# Tuning a minibinder against Peptidase S24

A tyrosine sits on a strand of Peptidase S24, from a Verrucomicrobiota bacterium, offering both a ring to pack against and a hydroxyl for hydrogen bonding. It belongs to a site that mixes greasy side chains with charged ones, and a 74-residue minibinder meets that site with a helix, a strand and a loop. The structures and binding outcomes here all come from prediction, and none has been measured.

The target, possibly one domain of the full protein: MKNADIHTGGSGGGFPSPAEHFPKGSLSLDDYLVKRPAATFFMRMEGEALVLQGICPGDILVVDRSLAPAPGDLAVVVVENEYLVRVWRKGKDGGVRLEAANPAFEPIDVPPRHPVDLFGKVTAVVRKL

The starting binder: MRRYYKPEGEWILPFDIRAEYIDDLLEQLERHGPALIRYYRGELSGPPEDYELVVEYDPERDVYRIYIARKPRR

Folding the sequences together gives this model.
């Protein structure tokens, strides 16, 4: 089950690149989505914590482990030995507030003396239909 | 060394990791590997404690492949 899963084309060999046959503007998704390949990790979204942002179970998260989130960004964190994907917010007293985009999930407040173990910032979401 | 794969999708973490950043990732996976496996519990066919993270280096592509596989039987 090689590349037939997504792209049904082409055999190897010295064929011209597809860009030679098409107008300028052909998109390479790796180039578009992955700015720091050496720091990029892909994760499958599990659970429904972000459904109100349109991020659903099975979506692929593009995670840059070299970036820190700003308030409002999506982040992958480890809290109490659990991986979570949440919205990063400023918390009370200089801590961090981790919010879900789903009212069934309670926010998590992390006090400043217990640093969040940040895995990385989610910079893109990809869904294969 | 034994490895277990899902027949069609090989891995829950299906993407390659470039080698120059692997040391930092391995340190975090050593700390939080069991948590990452539990994160994927809905995709496992058994309890998370029966599984482990497997790291393979591909020298031709200079990348590491990271998988969740069932532990070998004792």
């Amino acid at each position: 089950m090689k590349n037939a899963d997504i792209h049904t084309g082409g055999s190897g060999g010295g064929f011209p690149s597809p860009a030679e046959h098409f107008p300028k503007g052909s998109l390479s998704l790796d180039d578009y989505l992955v700015k720091r390949p050496a720091a990029t990790f892909f994760m499958r979204m599990e659970g429904e914590a972000l459904v109100l942002q349109g991020i659903c179970p099975g979506d692929i998260l593009v995670v840059d482990r070299s970036l820190a989130p700003a308030p409002g960004d999506l982040a992958v964190v480890v809290v109490e030995n659990e991986y979570l994907v949440r919205v990063w917010r400023k918390g009370k007293d200089g801590g961090v507030r981790l919010e879900a985009a789903n009212p069934a999930f309670e926010p998590i407040d992390v006090p400043p003396r217990h640093p969040v173990d940040l895995f990385g910032k989610v910079t893109a979401v990809v869904r294969k239909l | 060394m034994r490895r277990y794969y899902k027949p069609e999708g090989e891995w829950i973490l299906p993407f390659d990791i470039r080698a120059e950043y692997i040391d930092d990732l391995l340190e975090q996976l050593e700390r939080h590997g069991p948590a990452l496996i539990r994160y994927y519990r809905g995709e496992l066919s058994g309890p998370p404690e029966d599984y482990e993270l497997v790291v393979e280096y591909d020298p031709e592509r200079d990348v590491y492949r990271i998988y969740i596989a069932r532990k070998p039987r004792r």

The tyrosine is the target's Y83. Each design mutates the best design so far and is compared with it. Mutations always refer to the binder.

## 1. Y40R/E43K

Is Y40R/E43K an improvement over the starting binder? No, it's predicted to be a big step backward.

The binder's Y40 lies against the target's R44 and E46 and hydrogen-bonds to the R44 backbone, while the binder's E43 forms a salt bridge with R44. The variant has no reliable docking. Two new positive charges may suit E46, but they plausibly clash with R44.

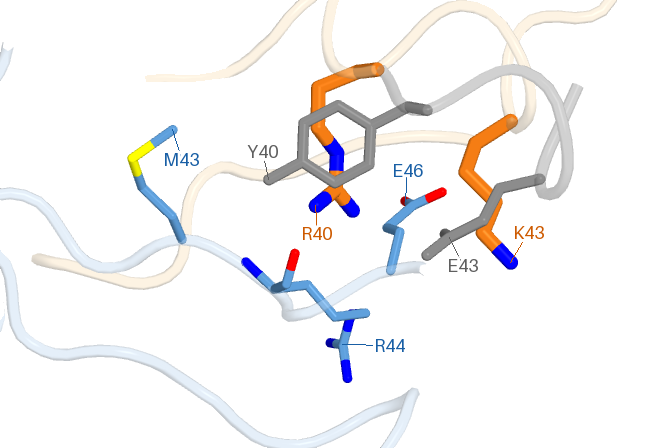
Y40R/E43K beside the target's M43, R44 and E46, with old side chains in gray, new ones in orange and target residues in blue. The close-ups each come from a single predicted structure, whose polar contacts are dashed; the discussion ignores those that don't recur across predictions.

## 2. R18Q/E20K

How does R18Q/E20K affect recognition of the target? Predicted recognition suffers badly.

Both positions are in the binder's loop, where R18 rests on the target's P37 and A38, and E20 on A38. After the change, the model cannot place the binder with confidence. Neither residue had a salt bridge to the target, so these contacts don't explain so large a loss.

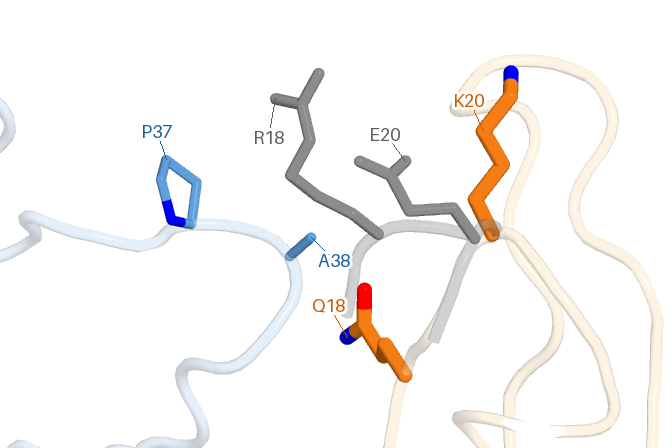
R18Q/E20K laid onto the earlier pose, near the target's P37 and A38.

## 3. H32N

Is H32N better, worse or the same for binding? Better, in the prediction.

From the binder's helix, H32 packs against the target's V78, Y83 and D117 and hydrogen-bonds to D117. Asparagine keeps that bond and the packing on V78 and Y83, but no longer presses on D117. A smaller neutral donor seems to fit more comfortably beside the acid. H32N is carried forward.

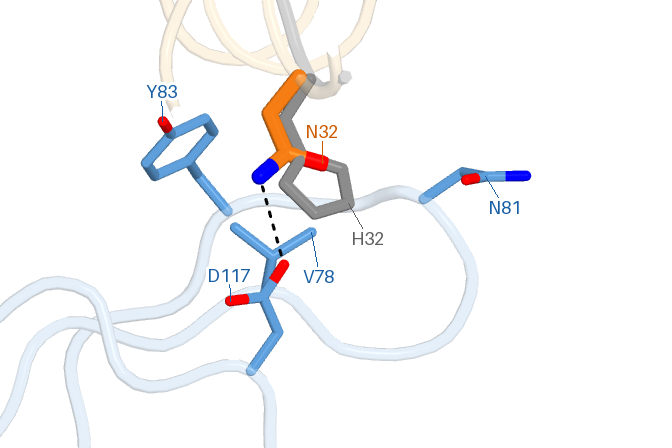
H32N among the target's V78, N81, Y83 and D117.

## 4. N32D/L36G

Suppose N32D/L36G is introduced: is binding predicted to drop? Yes, steeply.

No convincing complex emerges. Aspartate replaces the binder's hydrogen-bond donor with a negative charge next to the target's D117. Glycine removes the leucine resting on the target's Y83 and tends to loosen a helix. Either could be responsible.

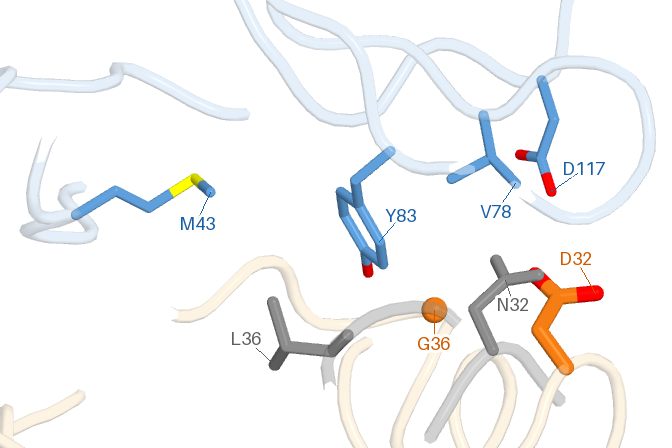
N32D/L36G laid onto the earlier pose, with the target's M43, V78, Y83 and D117.

## 5. I17T/P34K

Does I17T/P34K strengthen, weaken or preserve binding? It strengthens it, by this estimate.

The binder's I17 touched the target's F41 at the start, but has no consistent contact in the H32N design. Threonine brings a hydroxyl to this strand position and hydrogen-bonds to the backbone of the target's A38. Position 34 has no lasting target contact before or after, though removing a proline may steady the helix. The credit can't be divided, and both mutations stay.

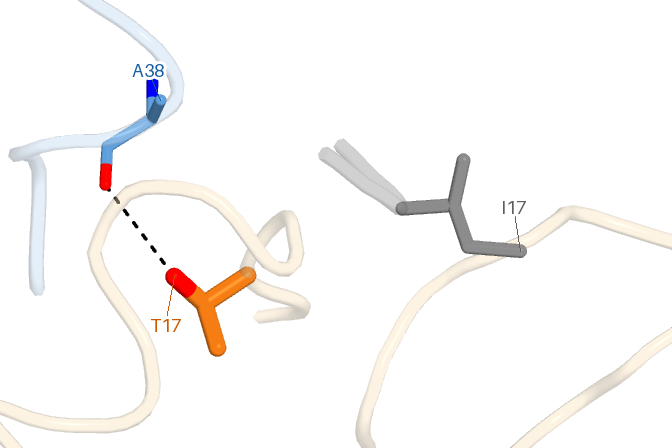
I17T near the target's A38, with the old binder laid onto the new pose.

## 6. A35M

What's the likely effect of A35M? Likely a large loss in binding.

The binder's A35 fits against the target's N81 and Y83. With methionine there, the binder finds no dependable position. As this is the only change, it suggests that the helix passes too close to the target here to admit a long side chain.

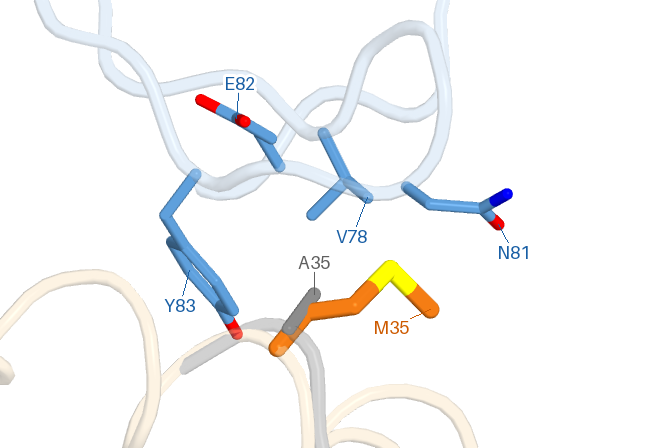
A35M beside the target's V78, N81, E82 and Y83.

## 7. I12V/L13E

Does I12V/L13E improve on the best design so far? No, the model sees a major step backward.

Neither of these binder strand residues touches the target consistently, yet the variant's docking becomes uncertain. Contacts offer no explanation. Glutamate generally favors strands less than leucine does, so the damage may be to the binder's own structure.

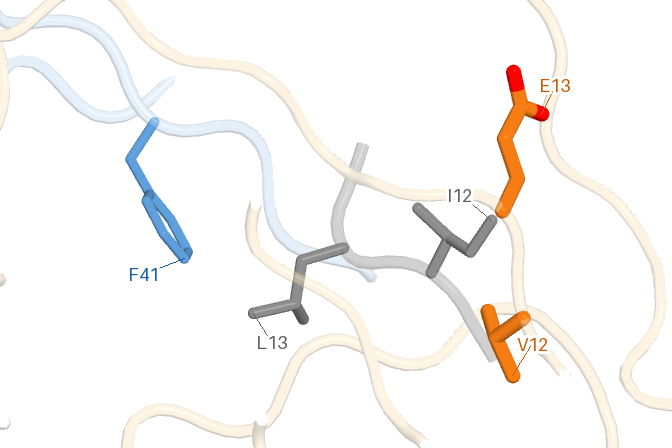
I12V/L13E laid onto the earlier pose, with the target's F41.

## 8. F15E/Y39H

What does F15E/Y39H do to recognition? It is predicted to suffer severely.

The binder's F15 packs against the target's F41 and F42. Its Y39 lies among the target's M43, E46, Y83 and V85 and hydrogen-bonds to the backbone of R44 and E46. The variant yields no trustworthy complex, perhaps because an acid suits the phenylalanines poorly and histidine lacks tyrosine's reach.

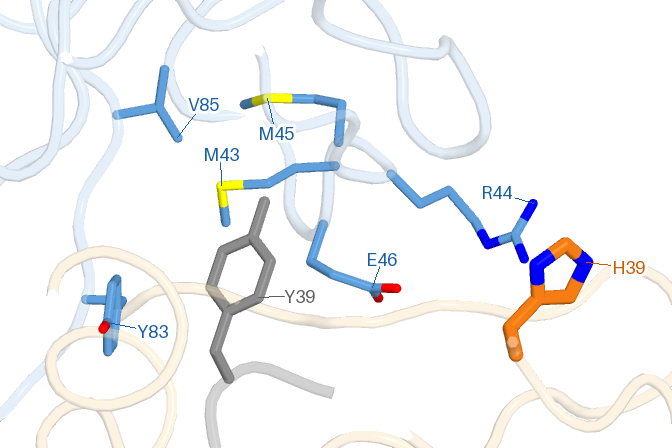
Y39H laid onto the earlier pose, among the target's M43, R44, M45, E46, Y83 and V85.

## 9. F15M/Y39K

Is F15M/Y39K better, worse or the same? Far worse, as computed.

Methionine keeps binder position 15 greasy, and lysine at 39 could in principle pair with the target's E46. Even so, no clear binding arrangement appears. Flexible chains may be poor substitutes for the flat rings, although the pair doesn't reveal which ring matters more.

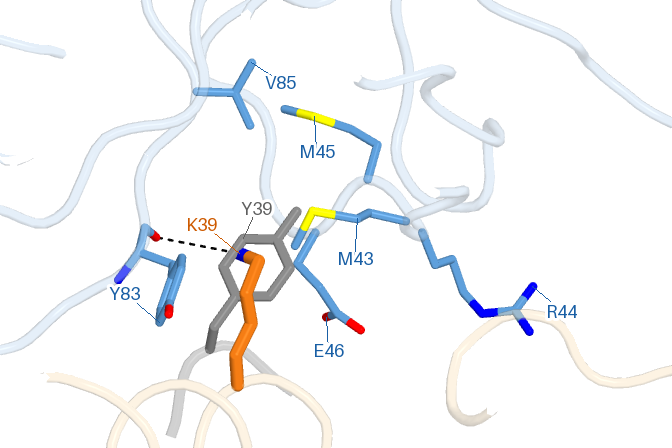
Y39K with the target's M43, R44, M45, E46, Y83 and V85.

## 10. A35E/L36G

With A35E/L36G in place, is binding expected to fall? Yes, a long way.

Both binder residues normally lean on the target's Y83, and the model cannot settle the variant on the site. Glutamate, like methionine, may crowd position 35, and it brings a negative charge near the target's E82. Glycine again strips away the leucine's packing.

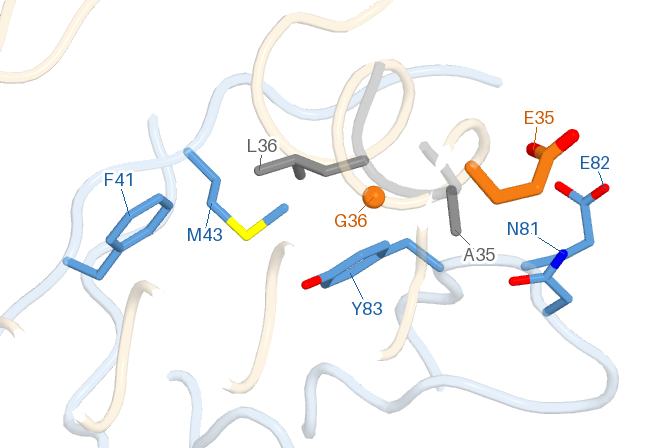
A35E/L36G laid onto the earlier pose, with the target's F41, M43, N81, E82 and Y83.

## 11. W11Y/P14V

Does W11Y/P14V strengthen, weaken or preserve binding? By this estimate, it strengthens it greatly.

Binder position 11 makes no regular target contact in either form. Nor does P14, and valine only grazes the target's F42 and R44. The interesting changes are next door: the binder's L13 gains a backbone hydrogen bond to the target's R44, and its F15 shifts from F42 to F119. The binder's Q28 now packs on the target's R65 as L25 leaves it, and its R18 leaves the target's A38.

Proline has no backbone NH and disrupts strands, whereas valine favors them. A more regular strand may therefore pair better with the target, though W11Y could contribute too. Both are kept.

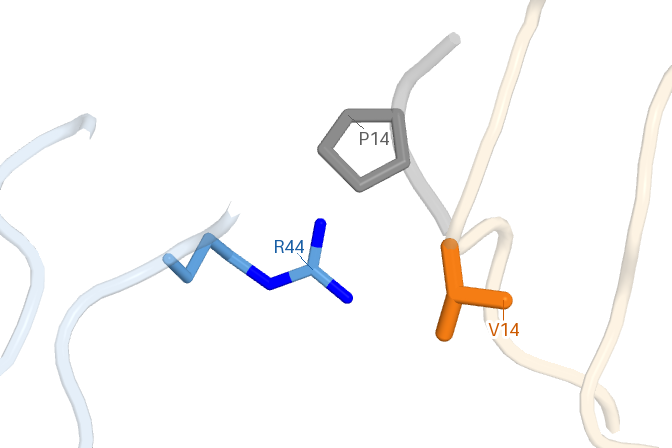
P14V near the target's R44, with the old binder laid onto the new pose.

## 12. D24Q/Y40S

What is D24Q/Y40S likely to do? Binding likely falls sharply.

The binder's D24 forms a salt bridge with the target's R65, which neutral glutamine cannot reproduce. Serine is too small to cover the target's R44 and E46 as the binder's Y40 does. The variant has no credible docking, and both ends of the helix's contact face may be to blame.

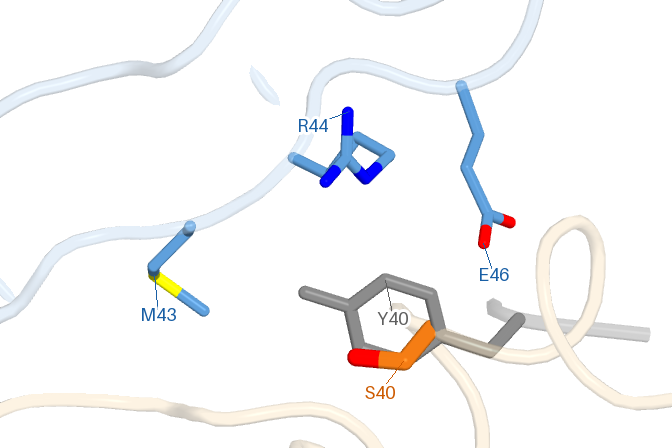
Y40S beside the target's M43, R44 and E46.

## 13. F15A/Q28P

Is F15A/Q28P an improvement? No, it's a large predicted setback.

The binder's F15 now spans the target's F41, M43 and F119, but alanine reaches only F41. Proline at 28 keeps glutamine's packing on the target's R65 and F119, loses its hydrogen bond to Y83, and may strain the helix. Elsewhere, the binder's T17 slips off F41 and its D24 gains a backbone hydrogen bond to R65. Thinner cover over the greasy patch plausibly contributes to the loss.

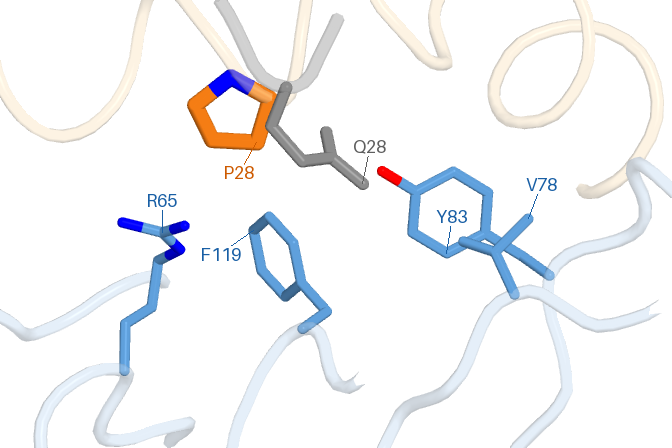
Q28P among the target's R65, V78, Y83 and F119.

## 14. L13D/R31D

How well is the target recognized after L13D/R31D? Much less well, the model predicts.

Aspartate at binder position 13 keeps the backbone hydrogen bond to the target's R44. At 31, it loses arginine's salt bridge with the target's D117 and merely brushes N81. That charge reversal is the visible suspect, but the earlier design with an acid at 13 also fared badly, so both may matter.

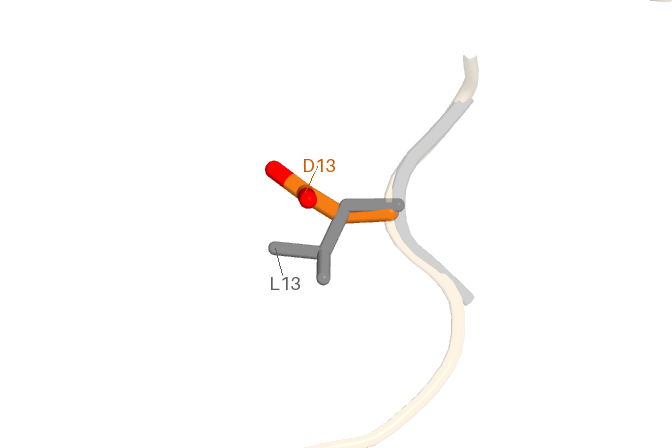
L13D, with no target residue close enough to be drawn.

## 15. Y39E

Is Y39E better, worse or the same? Much worse, by prediction.

This single mutation is enough to leave the binder without a well-defined docking. Glutamate cannot match the ring's packing on the target's M43, Y83 and V85, and it puts an acid beside E46. Together with the histidine and lysine designs, this suggests the spot needs tyrosine's bulk and hydrogen bonding.

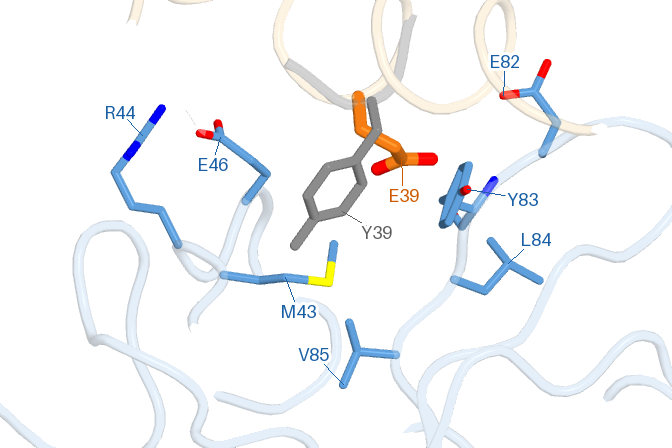
Y39E laid onto the earlier pose, with the target's M43, R44, E46, E82, Y83, L84 and V85.

## 16. T17I/L25R

If T17I/L25R is introduced, is binding predicted to drop? Yes, heavily.

The binder's T17 rests on the target's F41, a contact isoleucine doesn't hold. The binder's L25 packs on F41 and F119. Arginine keeps F41 but leaves F119, reaching the target's A38 and T40 and hydrogen-bonding to the backbone of P37, A38 and T40. Meanwhile, the binder's D24 loses its salt bridge to R65, and its Q28 the bond to Y83. New hydrogen bonds apparently don't repay the disruption.

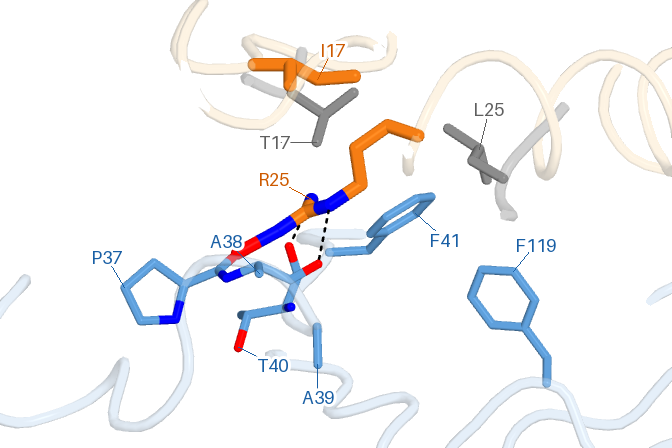
T17I/L25R with the target's P37, A38, A39, T40, F41 and F119.

## 17. R31H/L36R

Does R31H/L36R strengthen, weaken or preserve binding? It weakens it drastically, by this estimate.

The model offers no firm placement. Histidine is shorter than the binder's R31 and mostly neutral, making it a poor partner for the target's D117. Arginine puts a charge where the binder's L36 meets the target's Y83 ring. Either change could account for the result.

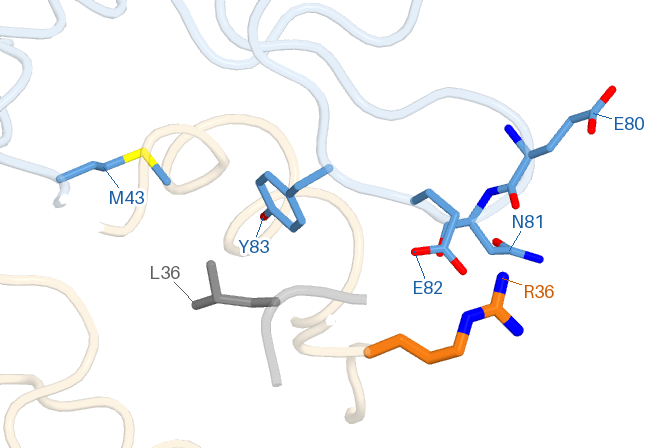
L36R laid onto the earlier pose, near the target's M43, E80, N81, E82 and Y83.

## 18. V14T/Q28K

What's the likely effect of V14T/Q28K? Likely a substantial loss in binding.

Threonine at binder position 14 still skims the target's F42, but not R44. Lysine at 28 gains a salt bridge with the target's D117 and stays on F119, giving up glutamine's packing on R65 and bond to Y83. The binder's L29 moves onto F119 as its F15 comes off. As with proline, losing the Y83 bond may matter, though neither design isolates it.

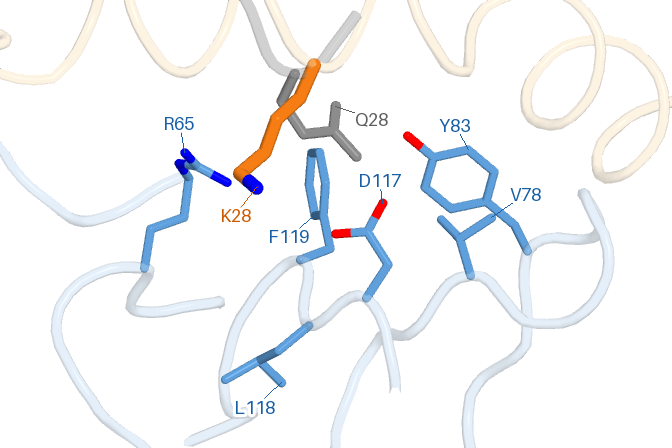
Q28K among the target's R65, V78, Y83, D117, L118 and F119.

## What this target wants

The best design overall is design 11, which carries W11Y/P14V/I17T/H32N/P34K. It is predicted to bind far better than the starting binder, with a confidently modelled interface.

Its sequence: MRRYYKPEGEYILVFDTRAEYIDDLLEQLERNGKALIRYYRGELSGPPEDYELVVEYDPERDVYRIYIARKPRR

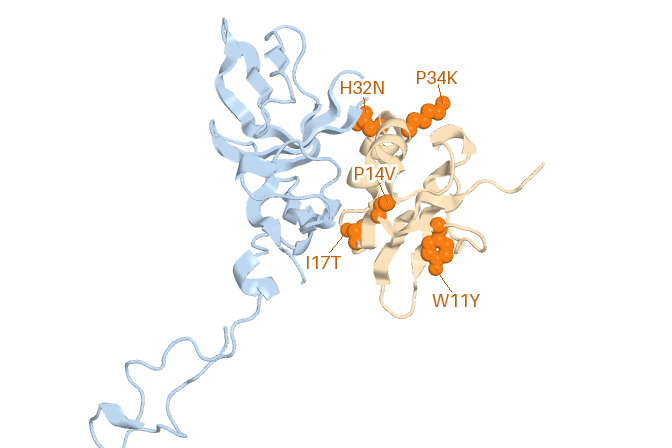
The final complex, with the target in pale blue, the binder in pale orange and side chains that differ from the start as orange spheres.

The predictions favor a close fit around the target's Y83: on the binder, tyrosine at 39, a small alanine at 35, leucine at 36, and neutral hydrogen-bonding amides at 28 and 32. Single mutations support positions 32, 35 and 39, while the other preferences rest on paired changes and contacts.

Over the target's F41 and F119, they favor hydrophobic cover from the binder's F15 and L25, with T17 alongside. A strand with valine at 14 goes with a backbone bond from the binder's L13 to the target's R44, and the binder's Y40 covers R44 and E46. Around the rim, the favored charges are complementary: binder D24 with target R65, R31 with D117, and E43 with R44.

The predictions argue against bulk at 35, losing the rings at 15, 39 or 40, glycine or proline in the helix, acids at 13 or facing D117, and charges on the hydrophobic contacts. An extra salt bridge or hydrogen bond is no guarantee of a gain when existing contacts give way.